Scientist: The target is a bacterial peptidyl-prolyl cis-trans isomerase.

Target sequence: MNIKLIAFLGASAAALAHAQAPAPSKPADTKAATASATPSKEASKVITTASGLKMEDTKVGTGAEAKAGQLATVHYTGWLWVDGKRGNKFDSSKDRGEPFGFPLGGGRVIKGWDEGVQGMKIGGTRILTIPPELGYGARGAGGVIPPNATLQFEVELLGVK

Starting binder: SEELERFLNEIFEETKELFPEKKRKYAERFKRLIRRLLREGKSAGEIRREAEEALKKMPLSPPYKHQLAFAMEMTLEFRAALQ

Computed backbone of the complex, before any changes:
């Protein structure tokens, strides 16, 4: 299907709320704590967008920037976010050795990814802390992600095309 | 209807292209379920419930299940627009 058919339906944003979730897996948090060094661009900064998405670039990429409409290829790891810290890892593409590709901004992933991957550059790594309304909502995902879960992802952008 | 069948084929073909080759059988299996339920005249709610049960059983990581659910929801919206 080409983009014209998707645009024809226009109001498909509601469909995203019913999407199923990634499976869990757990790695340790990445090193967001380099802020103790001298002032530099390496200091991590958590940004909260108007949607409530929290973003932190732990590595800024040097390649092409990911934009809506492109096919993005990523590695990711996802954890439940419990009581202000990482809980159980529920999924990781690295554990499978299988990068994940998706059309960016098209609703093919949870809203927090469609928002949070935009603006990454190839080679970069971004931590996304995703409230339930931008994730899997009240339904959760198949016994893997509980209802109303906040999630954290570490996303590495491998390519765009 | 012809339009609905064409839309179903197109959205699931796009979805399968996002899948690794070895996982495409699950997208095809899910497409067949959705096609059957549409042909039986099931409501959107009934289709969602059966789809959720089927997705729980598939050995797929959540982002692949999300893409299948997206294809289903787009098809349900398309059917509603034809009515």
């Amino acid at each position: 299907m080409n983009i014209k058919l998707i645009a024809f339906l226009g109001a498909s944003a509601a469909a995203l709320a019913h999407a199923q979730a990634p499976a869990p897996s757990k790695p340790a948090d990445t090193k967001a704590a380099t802020a103790s060094a001298t002032p530099s661009k390496e200091a991590s900064k958590v940004i909260t967008t108007a949607s409530g998405l929290k973003m932190e670039d732990t590595k800024v990429g040097t390649g092409a920037e990911a934009k809506a409409g492109q096919l993005a290829t990523v590695h990711y790891t996802g954890w439940l976010w419990v009581d202000g810290k990482r809980g159980n890892k529920f999924d990781s593409s690295k554990d499978r050795g299988e990068p994940f590709g998706f059309p960016l901004g098209g609703g093919r992933v949870i809203k927090g990814w469609d928002e949070g991957v935009q603006g990454m550059k190839i080679g970069g790594t971004r931590i996304l802390t995703i409230p339930p309304e931008l994730g899997y909502g009240a339904r959760g995902a198949g016994g893997v992600i509980p209802p109303n879960a906040t999630l954290q992802f570490e996303v590495e952008l491998l390519g765009v095309k | 209807s012809e339009e609905l069948e064409r839309f179903l084929n197109e959205i699931f073909e796009e979805t399968k292209e996002l899948f690794p080759e070895k996982k495409r059988k699950y997208a095809e299996r899910f497409k067949r379920l959705i096609r059957r339920l549409l042909r039986e005249g099931k409501s959107a709610g009934e289709i969602r419930r059966e789809a959720e049960e089927a997705l729980k059983k598939m050995p797929l990581s959540p982002p692949y299940k999300h893409q299948l659910a997206f294809a289903m929801e787009m098809t349900l919206e398309f059917r509603a627009a034809l009515q």

All structures here, and all judgments of whether a mutation strengthens, weakens or preserves binding, are computed rather than measured.

What are H66Y and F70Y likely to do to binding?

Colleague: Likely enhance it, so this variant becomes the reference that later mutations build on. Both sit in the binder's fourth helix. His66 hydrogen-bonds to the backbone of target Gly107 and Val109. Tyr66 gives up those bonds, stays against target Arg108, Val109 and Ile110, and also reaches Tyr136. Binder Tyr70 keeps the phenylalanine's target neighbours, Leu16, Gly107 and Arg108. The added aromatic contact may explain the gain, though the mutations come together and the binder shifts position.

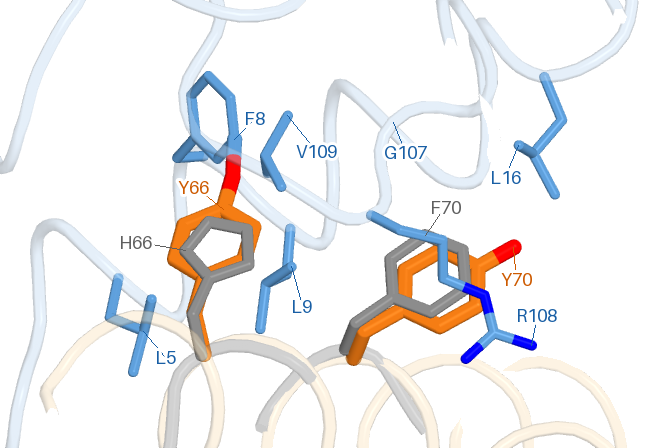
H66Y and F70Y, with old side chains gray, new ones orange, and target residues including Leu16, Gly107, Arg108 and Val109 blue. Throughout, dashed lines are the polar contacts of just the one model drawn; the discussion ignores those that don't recur across predictions.

Scientist: Does the variant with E52M and P62K gain or lose affinity compared with the reference?

Colleague: It is predicted to lose a great deal, and the reference stands. There, Glu52 in the binder's third helix forms a salt bridge with target Arg139, while Pro62 in the fourth rests against target Asp91 and Tyr136. Methionine cannot form that bridge, and lysine replaces a compact ring with a long, charged chain. Either could be costly, but the variant cannot be placed reliably on the target, so its contacts are unknown.

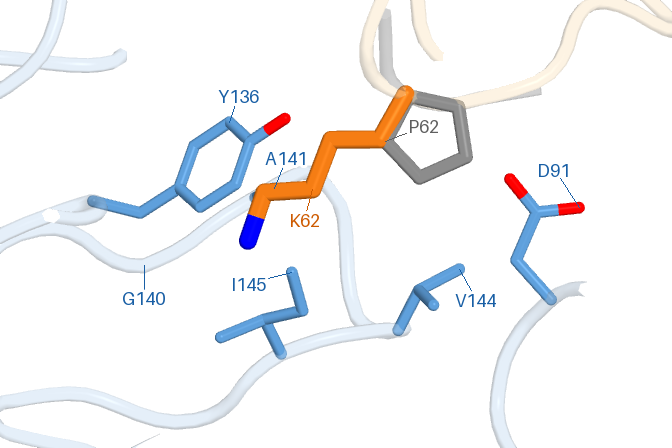
P62K laid onto the reference's pose, near target Asp91, Tyr136, Val144 and Ile145.

Scientist: After E52I and S61R, how well does this binder bind?

Colleague: Probably far less well, so neither is kept. Binder Ile52 loses the bridge to target Arg139 and only grazes Gln20 and Ala21. In a binder loop, Ser61 hydrogen-bonds to target Asp91 and Arg96, whereas Arg61 simply lies against Asp91 and Ser93. The binder moves, and its Glu14 loses a salt bridge to target Arg108. Both variants lacking Glu52 fare badly, which suggests its charge matters, though neither isolates it.

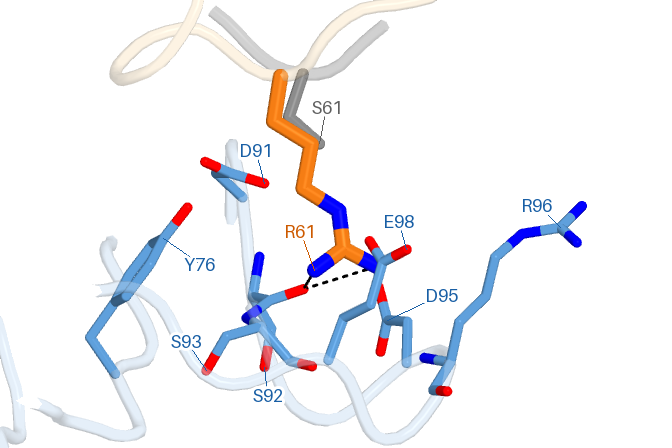
S61R beside target Asp91, Ser93 and Arg96.

Scientist: Tell me plainly whether K56D with E77D helps or harms binding.

Colleague: Neither, really, by prediction, and the reference stays. Position 56, in the binder's third helix, only brushes target Gly142 with either charge. In the fourth helix, shortening Glu77 removes a faint contact with target Ala13. Both seem too peripheral to matter much.

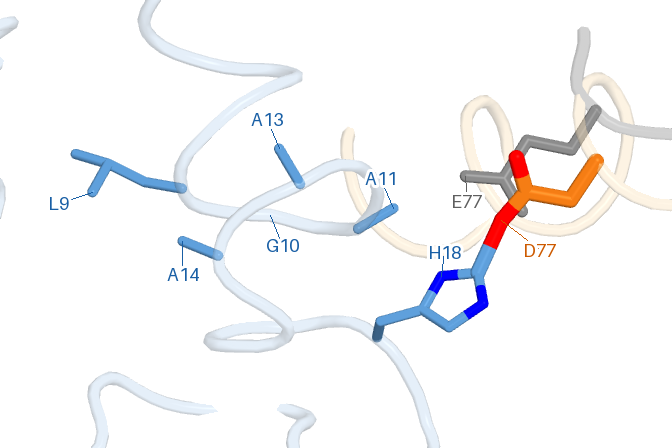
E77D with target Leu9, Ala13 and Ala14.

Scientist: Does binding survive Q67M and M74K intact?

Colleague: Yes, and it is predicted to improve, making this the new reference. In the binder's fourth helix, Gln67 contacts target Arg108; Met67 keeps that and adds Phe100 and Phe102. A flexible, nonpolar side chain suits those aromatic rings. Further along, Met74 has no stable partner and Lys74 only skims target Phe8, so Met67 is the likelier contributor, although it isn't tested alone.

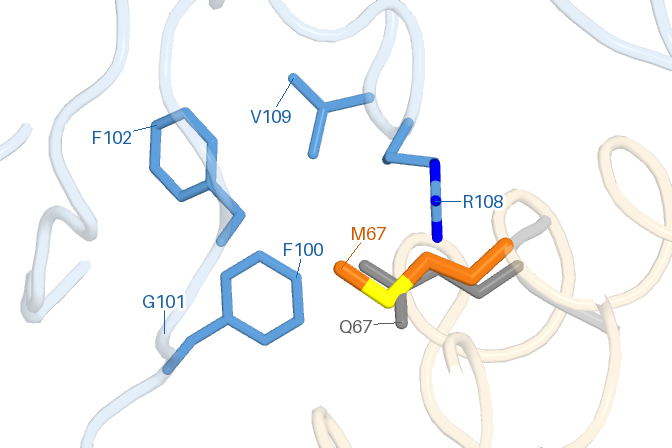
Q67M among target Phe100, Phe102 and Arg108.

Scientist: What are P62F and P63V likely to do to binding?

Colleague: Likely diminish it sharply, so both prolines stay for now. They sit at the start of the binder's fourth helix. Pro62 touches target Asp91, and Phe62 adds Phe90 and Tyr136, while Val63 meets target Tyr76 and Phe100 just as Pro63 does. Those contacts don't explain the loss. Perhaps the bulky ring forces a poorer fit, or replacing both prolines alters the local backbone.

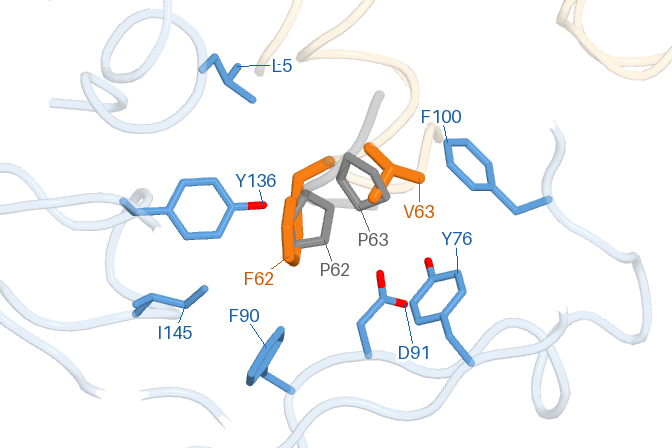
P62F and P63V with target Tyr76, Phe90, Asp91, Phe100 and Tyr136.

Scientist: Explain whether the variant with A27V and P63N gains or loses affinity.

Colleague: It gains predicted affinity and becomes the reference. Binder Asn63 stays against target Phe100 and turns the proline's simple contact with Tyr76 into a hydrogen bond, a good match between an amide and a hydroxyl. That plausibly drives the gain, even though binder Ser61 loses its hydrogen bond to target Arg96. Position 27, in the binder's second helix, makes no lasting target contact either way, but an indirect effect remains possible.

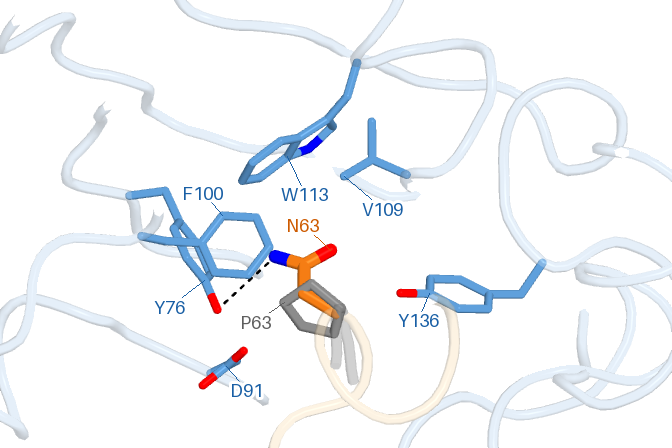
P63N near target Tyr76, Phe100 and Trp113.

Scientist: With K74R and A80R, how well does it bind?

Colleague: Probably about as well as before, so the reference is unchanged. Neither position in the binder's fourth helix engages the target consistently, before or after, so the arginines apparently find nothing to pair with.

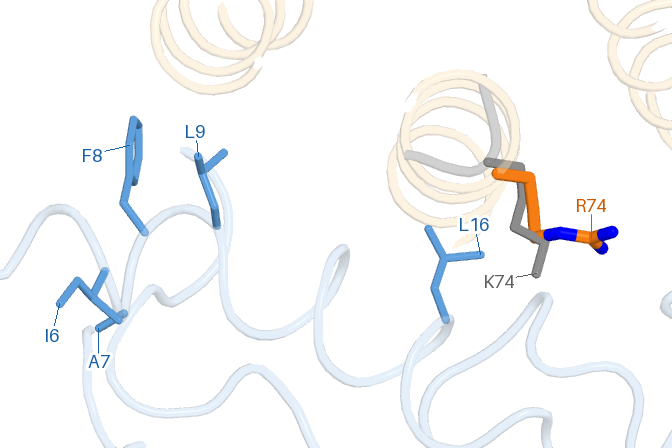
K74R with target Ile6, Phe8 and Leu9.

Scientist: Plainly, do S61Q and P62A help or harm?

Colleague: Neither, according to the predictions, and they aren't carried forward. Binder Gln61 leans on target Asp91 and Arg96, which the serine hardly reaches. In the current reference, binder Pro62 nestles among target Phe90, Asp91, Tyr136 and Ile145, with its backbone hydrogen-bonded to Tyr136. Ala62 retains only simple contact with that tyrosine, but the backbone of binder Asn63 picks up a bond to it. The gains may offset the losses, and position 62 seems to tolerate a small residue.

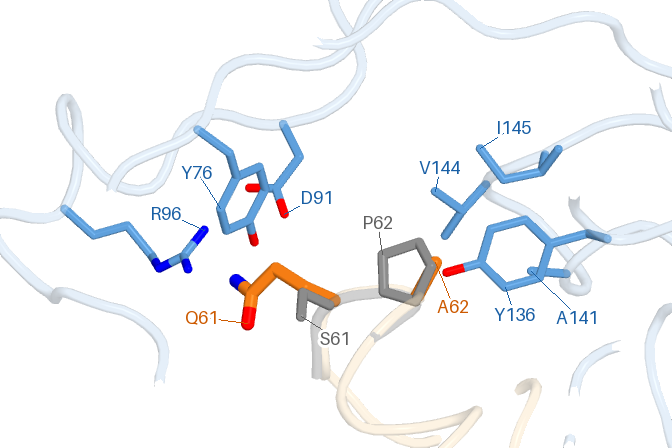
S61Q and P62A beside target Asp91, Arg96, Tyr136 and Ile145.

Scientist: Does binding come through Y66F and A69K intact?

Colleague: No, it is expected to weaken, and the reference holds. Binder Phe66 keeps the tyrosine's target partners, Arg108, Val109, Ile110 and Tyr136, while position 69 in the same helix has no persistent contact as alanine or lysine. The contacts leave the loss unexplained; the missing hydroxyl or the added charge could be responsible.

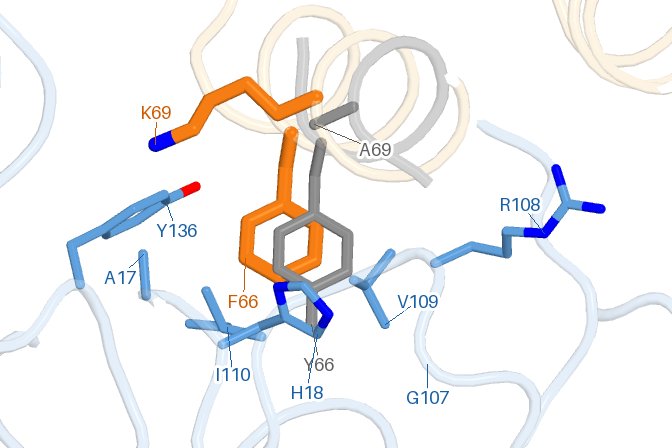
Y66F and A69K with target Arg108, Val109, Ile110 and Tyr136.

Scientist: What is Y66F likely to do when paired with E77K?

Colleague: Likely diminish binding, so this pair is dropped too. Binder Phe66 again keeps the same neighbours, and position 77 has no firm contact with either charge. Since Y66F is common to both losses, the tyrosine's hydroxyl probably matters, although no hydrogen bond from it to the target is evident.

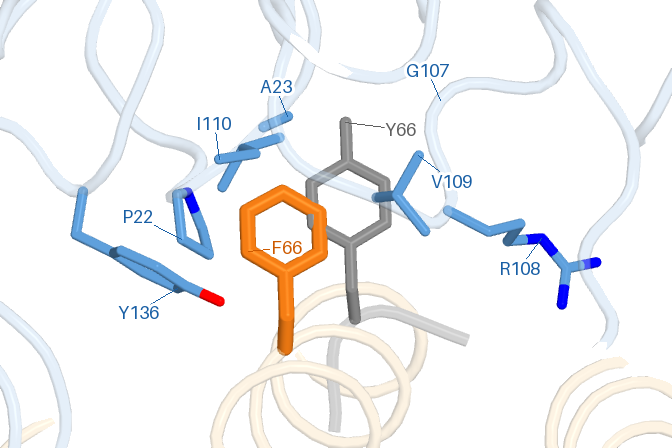
Y66F near target Gly107, Arg108, Val109, Ile110 and Tyr136.

Scientist: Does the variant with L18M and Y64F gain or lose affinity against the reference?

Colleague: It loses modelled affinity and is set aside. In the binder's first helix, Leu18 touches target Pro103, and Met18 adds Arg108. In the fourth, Phe64 lies against target Phe100 as Tyr64 does. Binder Tyr70 also gains contact with target Leu16, so lost contacts aren't the explanation. Methionine's flexibility or the removal of Tyr64's hydroxyl might carry a cost.

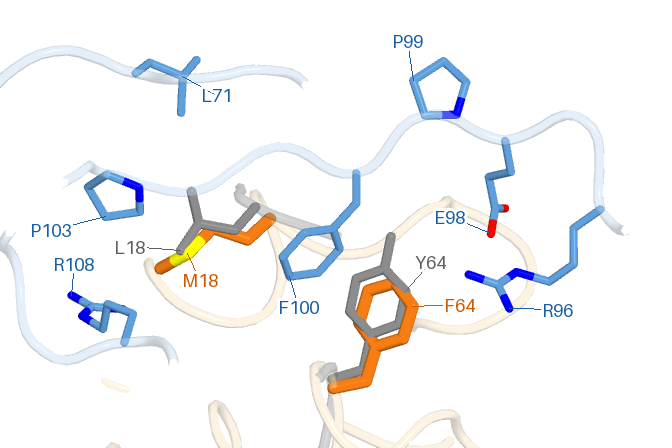
L18M and Y64F with target Phe100, Pro103 and Arg108.

Scientist: After Y66L and K74E, how well does the binder bind?

Colleague: Probably less well, and neither is adopted. Binder Leu66 still meets target Val109, Ile110 and Tyr136 but loses Arg108, while binder Glu74 makes only a glancing contact with target Lys4, where the lysine had no regular partner. Leucine may lack the reach and flat face to lie along the arginine. That can't be the whole story at position 66, since the phenylalanine variants keep that contact and also fall behind.

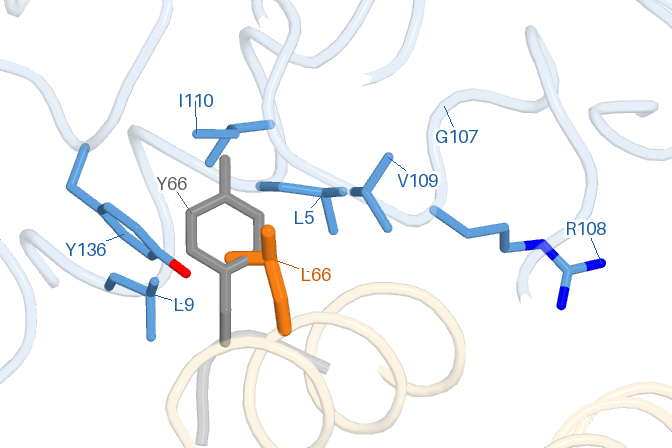
Y66L among target Arg108, Val109, Ile110 and Tyr136.

Scientist: Tell me whether K56R with L82F helps or harms.

Colleague: Neither, really, as computed, so the reference remains. Binder Lys56 rests on target Gly142, and arginine keeps the charge with a lighter touch. Position 82, near the binder's end, has no sustained target contact as either residue, so the larger ring seems to add nothing.

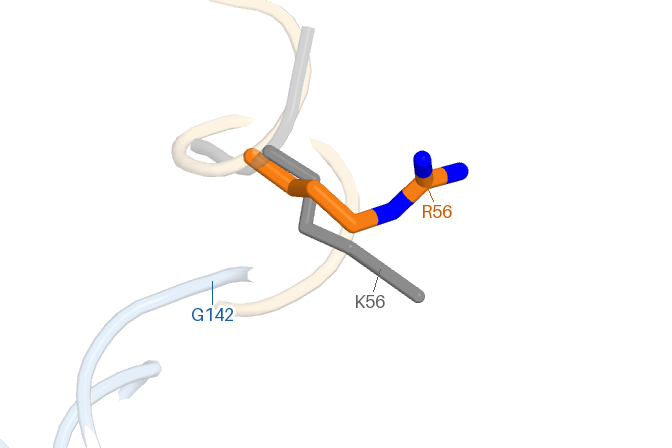
K56R beside target Gly142.

Scientist: Does binding survive M67L and E77A intact?

Colleague: Yes, it is predicted to be about the same, and the reference is retained. Binder Leu67 keeps target Phe100 and Arg108 but loses Phe102, and binder Thr15 loses its hydrogen bond to Arg108. Position 77 stays disengaged as alanine. Another nonpolar side chain can apparently serve at 67 without reaching Phe102.

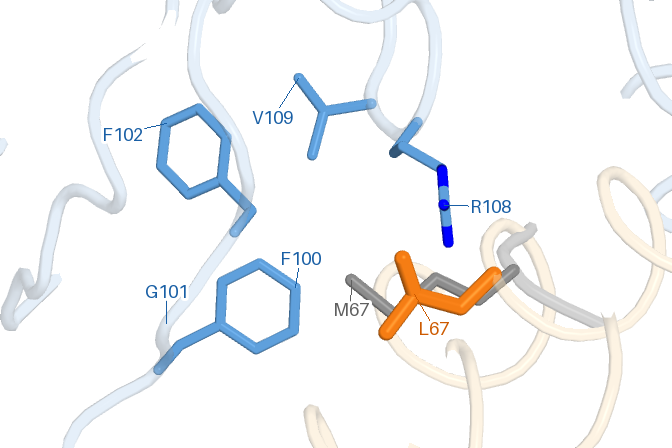
M67L with target Phe100, Phe102 and Arg108.

Scientist: Which design is best overall?

Colleague: The one carrying A27V, P63N, H66Y, Q67M, F70Y and M74K. It is predicted to bind far better than the starting binder, with a confidently modelled interface.

Its sequence: SEELERFLNEIFEETKELFPEKKRKYVERFKRLIRRLLREGKSAGEIRREAEEALKKMPLSPNYKYMLAYAMEKTLEFRAALQ

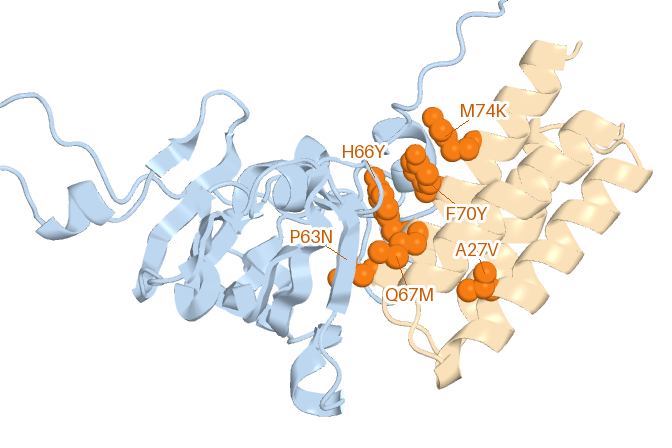
The whole final complex, with the target pale blue, the binder pale orange and side chains that differ from the start as orange spheres.

Scientist: What does this target want from a binder?

Colleague: The predictions favor an interface centred on the binder's fourth helix. That means a compact proline or alanine at 62 beside target Tyr136, an asparagine at 63 hydrogen-bonding to target Tyr76, and a nonpolar methionine or leucine at 67 against target Phe100. At 66 they favor tyrosine, spanning target Arg108, Val109, Ile110 and Tyr136. Binder Tyr64 and Tyr70 flank this core, against target Phe100 and Arg108 respectively.

Around it, the favored design pairs charges: binder Glu14 with target Arg108, binder Lys23 with target Glu98, and binder Glu52 with target Arg139. Binder positions 56, 74, 77, 80 and 82 appear to offer little leverage.

Because the mutations come in pairs, individual preferences are inferences. With that caveat, the predictions argue against removing the binder's acid at 52, putting arginine at 61 or a large residue at 62, replacing Tyr66 with phenylalanine or leucine, and combining L18M with Y64F.